The target was an anti-sigma factor antagonist; the sequence shown may be one domain of it.

Target sequence: MDRQHIGSAQPARLRVEVRTVDGRSELLIPVGELDHHTAELLRAPLDSALDAGRSRLVVDCSGLGFCDSTGLNVLLGARLRADAAGGGVHLVAMRPAVARVFHITGAEAVFTLHDTLGTALPG

Starting binder design: MSIRERIKVLARSLIRKFREEGVSVEEILEIFMNLVKAKFPDSGFSDEELEEIFREVLEEMDQ

The two are predicted to dock like this:
């Protein structure tokens, strides 16, 4: 099942594709730049997945070219909610520049990191 | 190091890194709160106590 983010008025800076994987798992695919101006475009579908009971969140970061402090905070918030619900946040294929932001803050330790999507999906 | 000391080290690191980038104190506090809860879920500190620790560190750095 494929669900597009609805209501985006801005082309090009961030687009998030959402796919329900199974009853507890959701795949989110941000493409572009995750920052103060675009953060809601990722936060909203993360919140929606959690509200629907899907607490295992897989974020495919392969198309994510930039992530600032606001983007980091969105992912941290989702991780806390997911963990409280018995799940977690899996980050996939972070590019070196984005991975560095997580490293210098020590935030990488609180996520499950994957090089490829296949290791992050259930089964 | 005690858990409180580890939390203070984290606060100092975040404040130093993000204030230099122009991030507001309020946003740094949010990041700090979220990261502490993720890294130290059994710390025993309330939200209010964590905020107090954060502000104590901020004052120490501003001298």
């Amino acid at each position: 099942m494929d669900r597009q983010h609805i209501g985006s008025a801005q082309p090009a800076r961030l687009r998030v594709e959402v796919r329900t994987v199974d009853g507890r798992s959701e795949l989110l695919i941000p493409v572009g730049e995750l920052d103060h101006h675009t953060a809601e475009l990722l936060r909203a579908p993360l919140d929606s997945a959690l509200d629907a009971g899907r607490s295992r969140l897989v974020v495919d970061c392969s198309g994510l070219g930039f992530c600032d402090s606001t983007g980091l905070n969105v992912l941290l918030g989702a991780r806390l909610r997911a963990d409280a619900a018995g799940g977690g946040v899996h980050l996939v294929a972070m590019r070196p520049a984005v991975a560095r932001v997580f490293h210098i803050t020590g935030a990488e330790a609180v996520f499950t990191l994957h090089d490829t999507l296949g290791t992050a999906l259930p089964g | 190091m005690s858990i409180r000391e580890r939390i203070k080290v984290l606060a100092r690191s975040l404040i130093r890194k993000f204030r230099e980038e122009g991030v507001s104190v309020e946003e740094i506090l949010e990041i700090f709160m979220n990261l502490v809860k993720a890294k130290f879920p059994d710390s025993g500190f309330s939200d209010e106590e964590l905020e107090e620790i954060f502000r104590e560190v901020l004052e120490e750095m501003d001298q």

The structures and the outcomes described here are all computational predictions of binding; none was measured in an assay.

## Design 1: positions 25 and 30

The first design carried V to D at position 25 and E to G at position 30, both in the binder's second helix. It was predicted to bind better than the starting design and became the incumbent. V25 had made no steady contact with the target, and neither did D25. E30 had hydrogen-bonded to the target's N73, whereas G30 only grazed it. Elsewhere, the binder's F18 gained a contact with target V101. Losing a hydrogen bond would not be expected to help, so the contacts leave the gain largely unexplained, and the two substitutions were not separated.

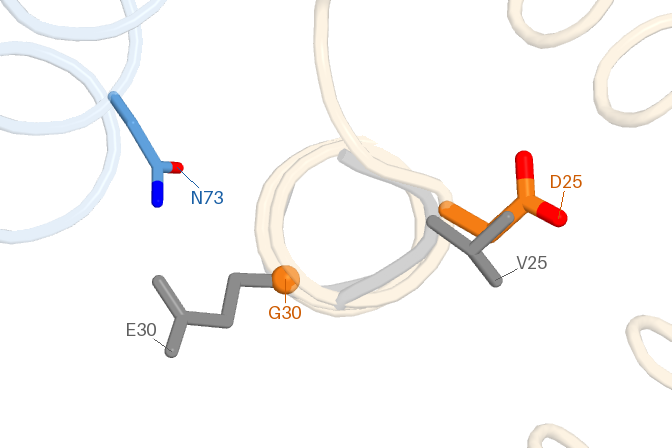
Close-up of E to G at position 30 and V to D at position 25, with the old side chains in gray, the new ones in orange and target residue N73 in blue. Only one of the repeated predictions is pictured each time, with dashes for its possible hydrogen bonds; only those that persist from model to model count as bonds in the text.

## Design 2: positions 23, 30 and 38

Three substitutions were combined: V to T at position 23, in the loop between the first two helices, and G to S at position 30 and A to E at position 38, both in helix 2. The design was predicted to bind far worse, and the incumbent stayed. In the incumbent, V23 touched target S69 lightly, G30 grazed N73, and A38 packed against R79 and V110. The new complex could not be modelled reliably, so its contacts are unknown. One possible reason is that glutamate, larger than alanine and charged, sat poorly beside the hydrophobic V110, even with R79 nearby.

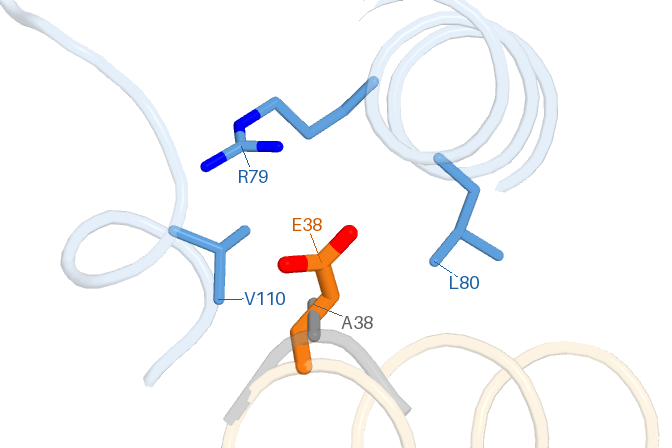
Close-up of A to E at position 38, with target residues R79, L80 and V110.

## Design 3: positions 14 and 39

Here L to Y at position 14, in helix 1, was paired with K to Y at position 39, in helix 2. The prediction was far worse binding than the incumbent's, so neither substitution was kept. L14 had packed against target T105, and K39 had lain along V110. No trustworthy arrangement emerged for either tyrosine. Both new side chains are bulky and aromatic, and the surface may not have had room for them; which one did more harm cannot be told.

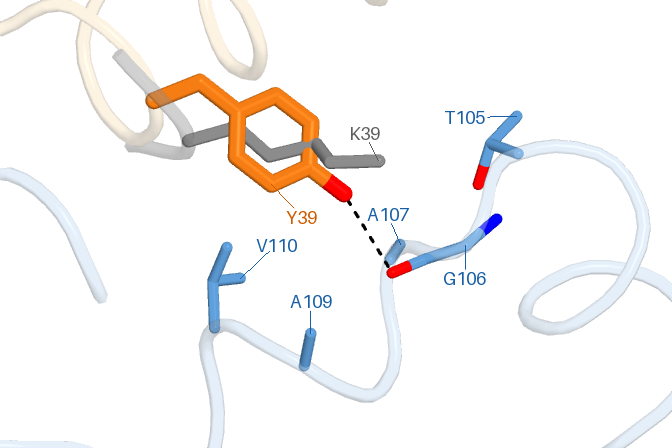
Close-up of K to Y at position 39, with target residues T105, G106, A107, A109 and V110.

## Design 4: positions 27 and 30

Two neighbouring sites in helix 2 changed, with E to D at position 27 and G to K at position 30. This design was predicted to bind worse than the incumbent, which was retained. The side chain of E27 had hydrogen-bonded to target residues S69 and T70, while D27 reached neither steadily. K30 brushed N73 about as lightly as glycine had. Aspartate keeps the negative charge but is shorter, which probably explains the lost hydrogen bonds. The lysine may also have contributed to the result.

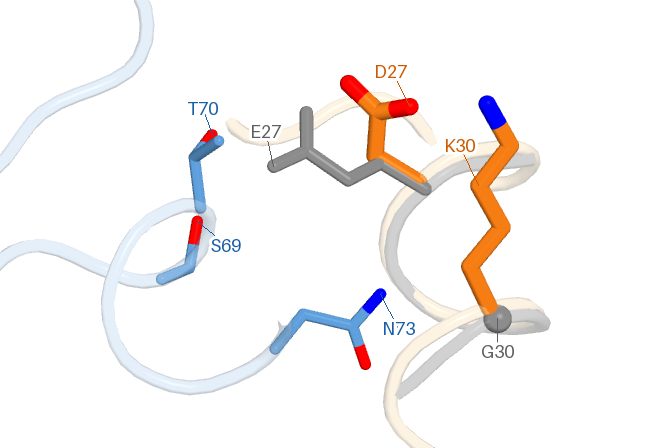
Close-up of E to D at position 27 and G to K at position 30, with target residues S69, T70 and N73.

## Design 5: positions 27, 30 and 35

The next design combined E to F at position 27, G to D at position 30 and L to V at position 35, all in helix 2. It was predicted to bind far worse and was set aside. Before the change, E27 hydrogen-bonded to target S69 and T70, G30 skimmed N73, and L35 packed against L76, T105 and A107. The altered complex had no dependable predicted structure. Phenylalanine's side chain cannot form the hydrogen bonds that glutamate made, a likely part of the loss, although the other two substitutions may share in it.

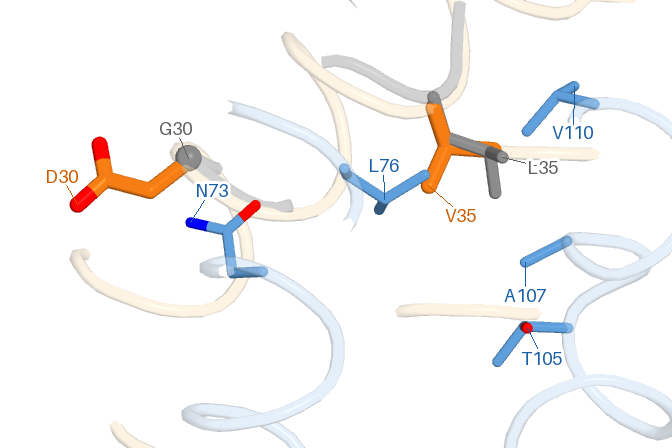
Close-up of L to V at position 35 and G to D at position 30, with the variant laid onto the earlier design's pose and target residues N73, L76, T105, A107 and V110 drawn.

## Design 6: positions 14 and 17

Two helix 1 residues were exchanged, L to H at position 14 and K to Y at position 17. Binding was predicted to be far worse, and the incumbent was unchanged. This time the contacts could be read. H14 still packed on target T105 and added a hydrogen bond to its backbone; Y17 kept K17's contact with I104 and extended to T105. The binder's F18, however, lost V101. Swapping a hydrophobic leucine for a polar histidine may have cost more than the hydrogen bond returned, but the contacts alone do not account for so large a drop.

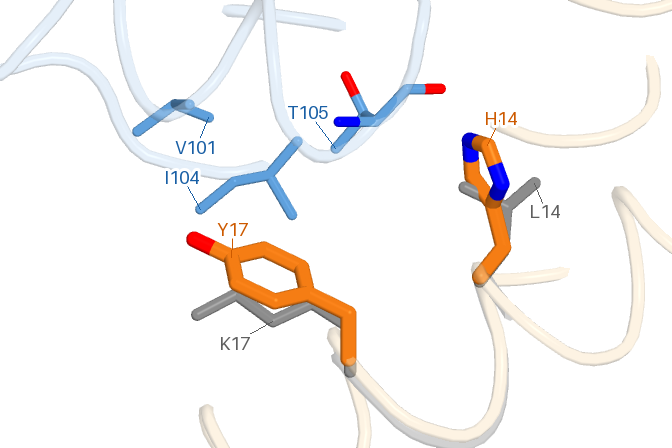
Close-up of K to Y at position 17 and L to H at position 14, with target residues V101, I104 and T105.

## Design 7: positions 23 and 31

Tyrosine was placed at two sites: V to Y at position 23 in the loop and I to Y at position 31 in helix 2. The pair was predicted to bind far worse than the incumbent. V23 had made only slight contact with target S69, while I31 had packed against S69 and N73. The predicted complex was too uncertain to show what either tyrosine touched. A large ring in place of isoleucine may have been too bulky for this part of the interface, though the effect of position 23 was not isolated.

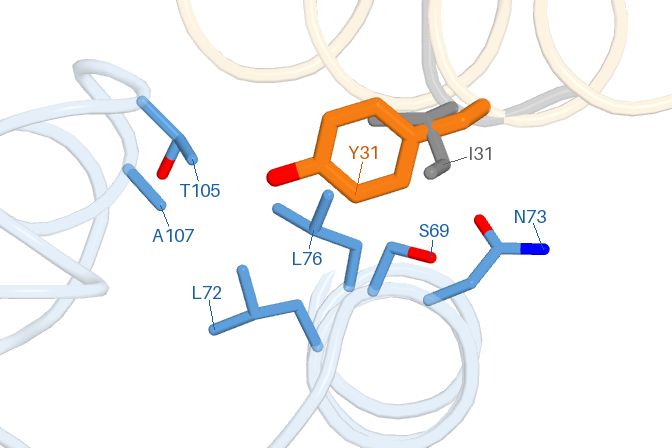
Close-up of I to Y at position 31, with target residues S69, L72, N73, L76, T105 and A107.

## Design 8: positions 13 and 31

This design joined S to N at position 13, in helix 1, with I to V at position 31, in helix 2. It was predicted to bind better and replaced the incumbent. N13 grazed target I104 much as S13 had. V31 kept the contacts of I31 with S69 and N73 and added L72, which the binder's F18 now touched as well. Valine is smaller than isoleucine but equally hydrophobic, and it may have allowed a closer fit around L72. Any contribution from N13 remains unknown.

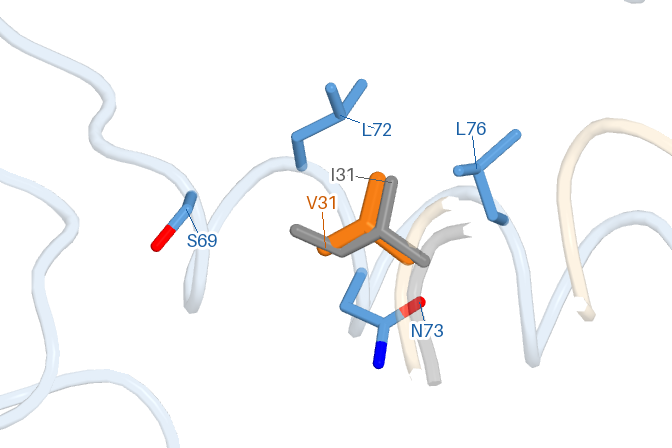
Close-up of I to V at position 31, with target residues S69, L72, N73 and L76.

## Design 9: positions 17, 18 and 23

Three substitutions were made around the end of helix 1 and the following loop: K to I at position 17, F to L at position 18 and V to F at position 23. The outcome was far worse predicted binding. F18 had packed on target residues S69, L72, V101 and T105; L18 kept only T105. I17 still met I104, and F23 still met S69. The binder's E21 gained a salt bridge with R100 and a contact with I104, but V31 lost N73 and L35 lost V110. The smaller, non-aromatic leucine probably could not cover the area that phenylalanine had.

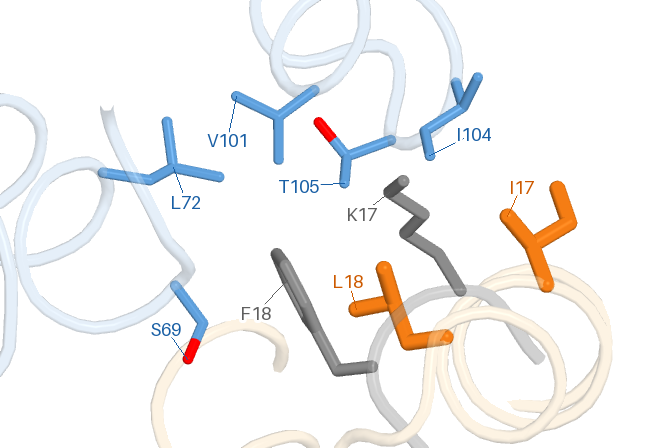
Close-up of F to L at position 18 and K to I at position 17, with target residues S69, L72, V101, I104 and T105.

## Design 10: positions 18 and 39

F to Y at position 18 in helix 1 accompanied K to Q at position 39 in helix 2. Against the incumbent, the design was predicted to bind far worse. Y18 held on to target residues S69, L72 and T105 but lost V101. Q39 packed on V110 as K39 had, and the unaltered K17 of the binder lost its contact with I104. Tyrosine's added hydroxyl may be unwelcome in a largely hydrophobic contact, though the lost contacts look modest beside the size of the drop.

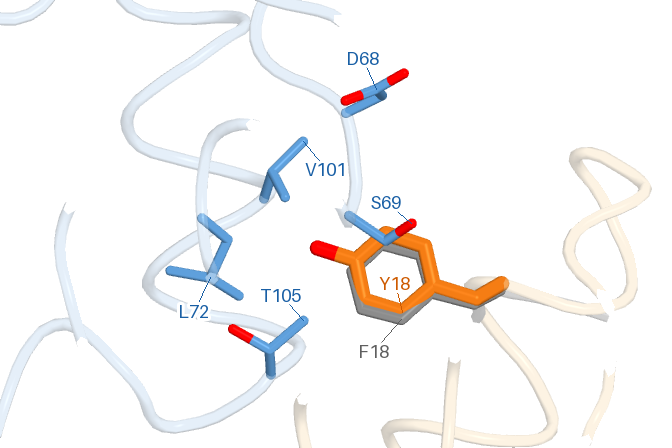
Close-up of F to Y at position 18, with target residues D68, S69, L72, V101 and T105.

## Design 11: positions 23 and 38

V to N at position 23, in the loop, was tested with A to L at position 38, in helix 2. The design was predicted to bind worse, and the incumbent stood. Yet its contacts had multiplied. N23 hydrogen-bonded to target D68 and S69, and L38 packed on L76 and L80 as well as on R79 and V110, which A38 had already touched. Among unaltered binder residues, F18 reached D68, E21 reached F66 and K39 hydrogen-bonded to the backbone of G106; only K37 lost a contact, with L80. Nothing in these contacts explains the result.

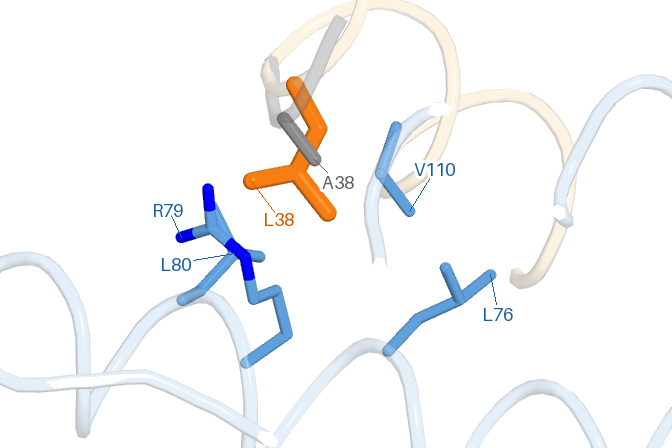
Close-up of A to L at position 38, with target residues L76, R79, L80 and V110.

## Design 12: positions 23 and 35

The loop residue V23 became T, and L35 in helix 2 became Y. Predicted binding fell far below the incumbent's. T23 had only a faint contact with target S69, on which V23 had packed. Y35 hydrogen-bonded to the backbone of T105, G106 and A107 and packed on G106, A107 and V110, but it lost L35's contact with L76. Hydrogen bonds evidently did not make up for replacing a compact hydrophobic side chain with a larger, more polar one, if position 35 was the main cause.

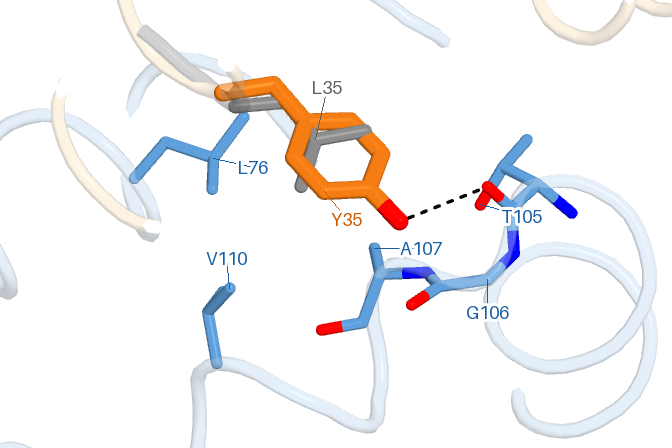
Close-up of L to Y at position 35, with target residues L76, T105, G106, A107 and V110.

## Design 13: positions 5, 23 and 39

The substitutions here were E to D at position 5 in helix 1, V to S at position 23 in the loop and K to A at position 39 in helix 2. The design was predicted to bind better and became the new incumbent. Position 5 had no steady target contact before or after. S23 replaced V23's packing on target S69 with a hydrogen bond to it, A39 barely met V110, and the binder's F18 gained D68. A small, polar serine plausibly suits the polar S69, but the three substitutions were never tested apart.

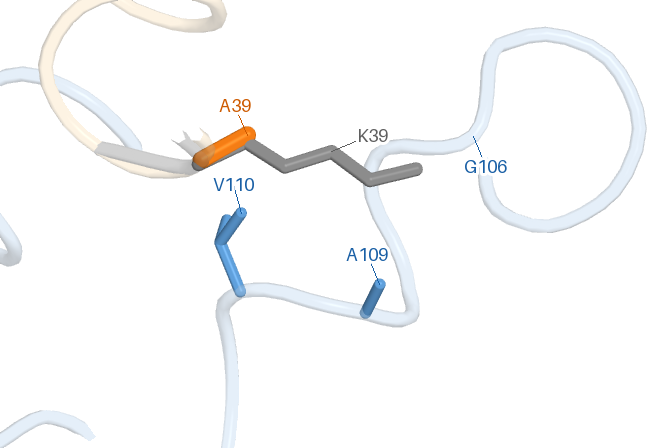
Close-up of K to A at position 39, with target residues G106, A109 and V110.

## Design 14: positions 18 and 21

Near the end of helix 1, F to R at position 18 was combined with E to H at position 21. The design was predicted to bind far worse than the incumbent. F18 had packed on target residues D68, S69, L72, V101 and T105, while E21 had only skimmed D68 and S69. The new complex was not predicted with any confidence. Although D68 is acidic, a charged arginine would be a poor match for L72 and V101, which may explain much of the loss.

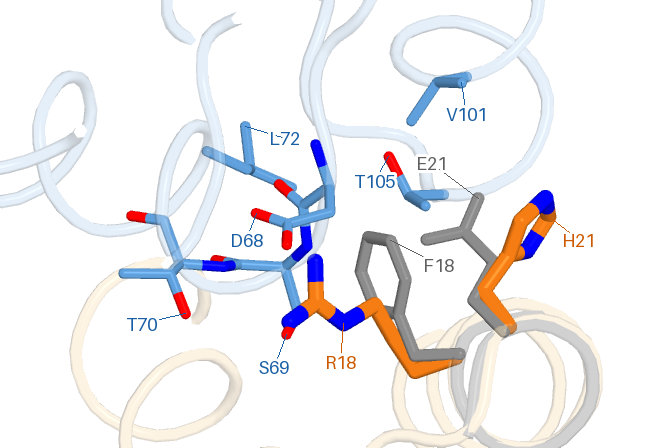
Close-up of F to R at position 18 and E to H at position 21, with the variant laid onto the earlier design's pose and target residues D68, S69, T70, L72, V101 and T105 drawn.

## Design 15: positions 18, 35 and 38

F to L at position 18 in helix 1 was joined by L to M at position 35 and A to S at position 38 in helix 2. Again the prediction was far worse binding. The incumbent's F18 covered target residues from D68 to T105, its L35 packed on L76, A107 and V110, and its A38 packed on R79 and V110 while its backbone hydrogen-bonded to R79. None of the replacements could be placed reliably. The loss of phenylalanine's larger aromatic surface is one likely contributor, but the other two cannot be excluded.

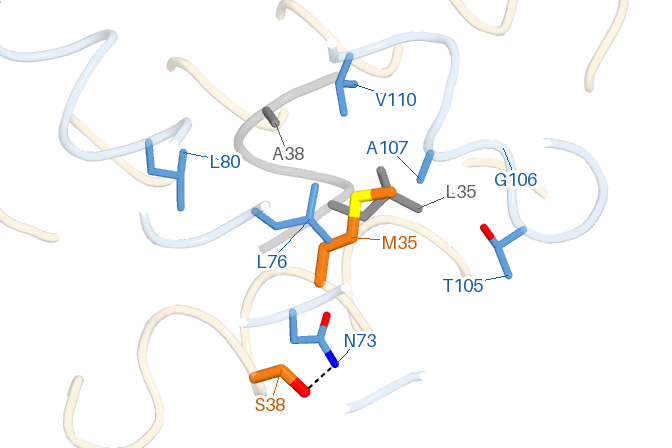
Close-up of L to M at position 35 and A to S at position 38, with target residues N73, L76, L80, T105, G106, A107 and V110.

## Design 16: positions 14, 34 and 35

This design combined L to M at position 14 in helix 1 with N to F at position 34 and L to V at position 35 in helix 2. It was predicted to bind far worse. M14 still packed on target T105, and V35 kept L35's contacts while adding G106. F34 stayed against L76 and L80 but lost the hydrogen bond that N34 had made to N73. Among unaltered binder residues, V31 lost S69 and N73, and F18 lost D68. Phenylalanine cannot replace asparagine's side-chain hydrogen bond, a probable part of the cost.

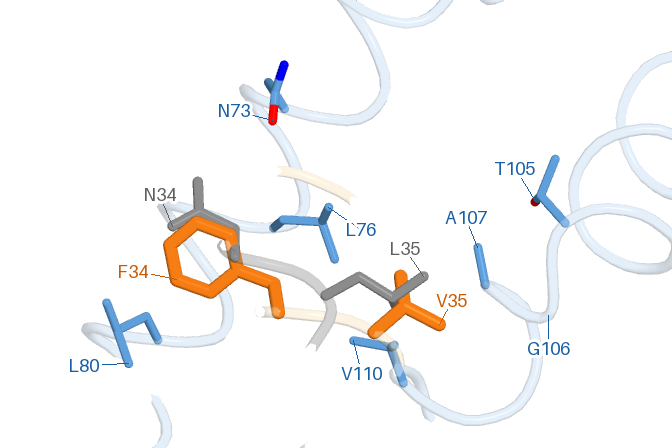
Close-up of L to V at position 35 and N to F at position 34, with target residues N73, L76, L80, T105, G106, A107 and V110.

## Design 17: positions 21 and 34

The substitutions were E to R at position 21 in helix 1 and N to V at position 34 in helix 2. The design was predicted to bind far worse, leaving the incumbent in place. E21 had touched target D68 and S69 only lightly, whereas N34 had hydrogen-bonded to N73 and packed on L76 and L80. The model offered no firm view of the new contacts. Valine's side chain cannot hydrogen-bond to N73, which may have mattered, though the reversed charge at position 21 was tested at the same time.

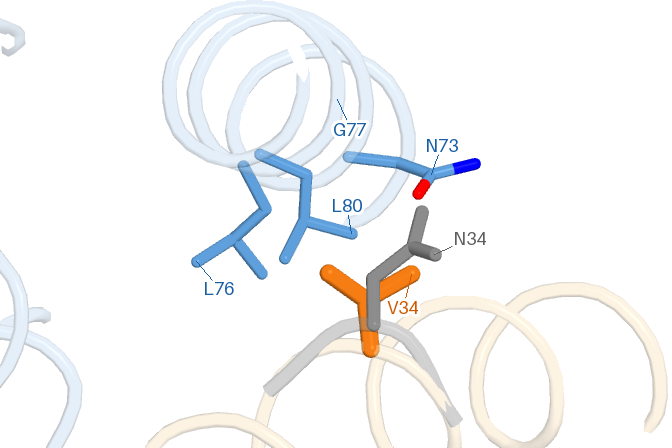
Close-up of N to V at position 34, with target residues N73, L76, G77 and L80.

## The best design and what the target wants

The best design overall was Design 13, predicted to bind far better than the starting design, with a confidently modelled interface. It carried D5, N13, S23, D25, G30, V31 and A39.

Final binder design: MSIRDRIKVLARNLIRKFREEGSSDEEILGVFMNLVKAAFPDSGFSDEELEEIFREVLEEMDQ

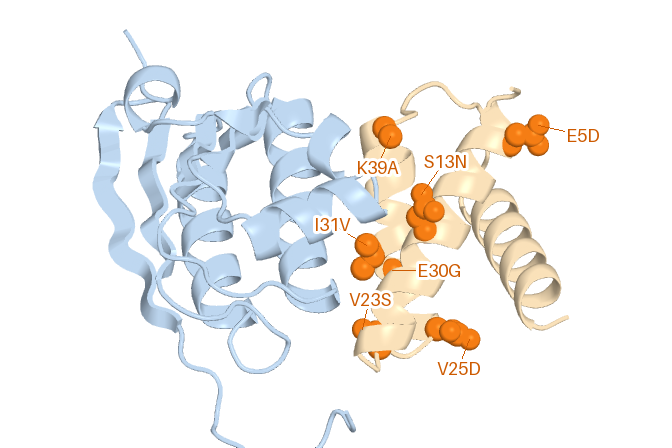
The whole final complex, with the target in pale blue, the binder in pale orange and the side chains that differ from the start as orange spheres.

The predictions favor a binder whose first two helices present a mostly hydrophobic face, with a few well-placed polar groups. In helix 1, F18 is the centrepiece, packing on target D68, S69, L72, V101 and T105. Leucine, tyrosine and arginine there all accompanied far worse predictions, so a plain aromatic ring looks best. L14 against T105 is best left as leucine, since tyrosine, histidine and methionine all appeared in much weaker designs. K17 lies on I104 and T105, and no replacement tried there helped.

In the loop, position 23 favors a small polar residue: serine hydrogen-bonds to S69. In helix 2, V31 fits S69, L72 and N73, where tyrosine appeared to be too large. N34 should keep both its hydrogen bond to N73 and its packing on L76 and L80. L35 calls for a leucine against L76, A107 and V110. A38 is best kept small and uncharged beside R79 and V110, although serine also appeared in a far weaker design. K37 packs on L80 and was never varied. E27 deserves caution: both its replacements came with weaker predictions, yet it is not among the final design's main contacts.

What to avoid, then, is charge or added polarity at the hydrophobic positions, bulky rings at positions 14, 31 and 35, and the loss of N34's hydrogen bond. More contacts did not guarantee a better prediction. Because every design combined substitutions, these preferences remain provisional for any single position.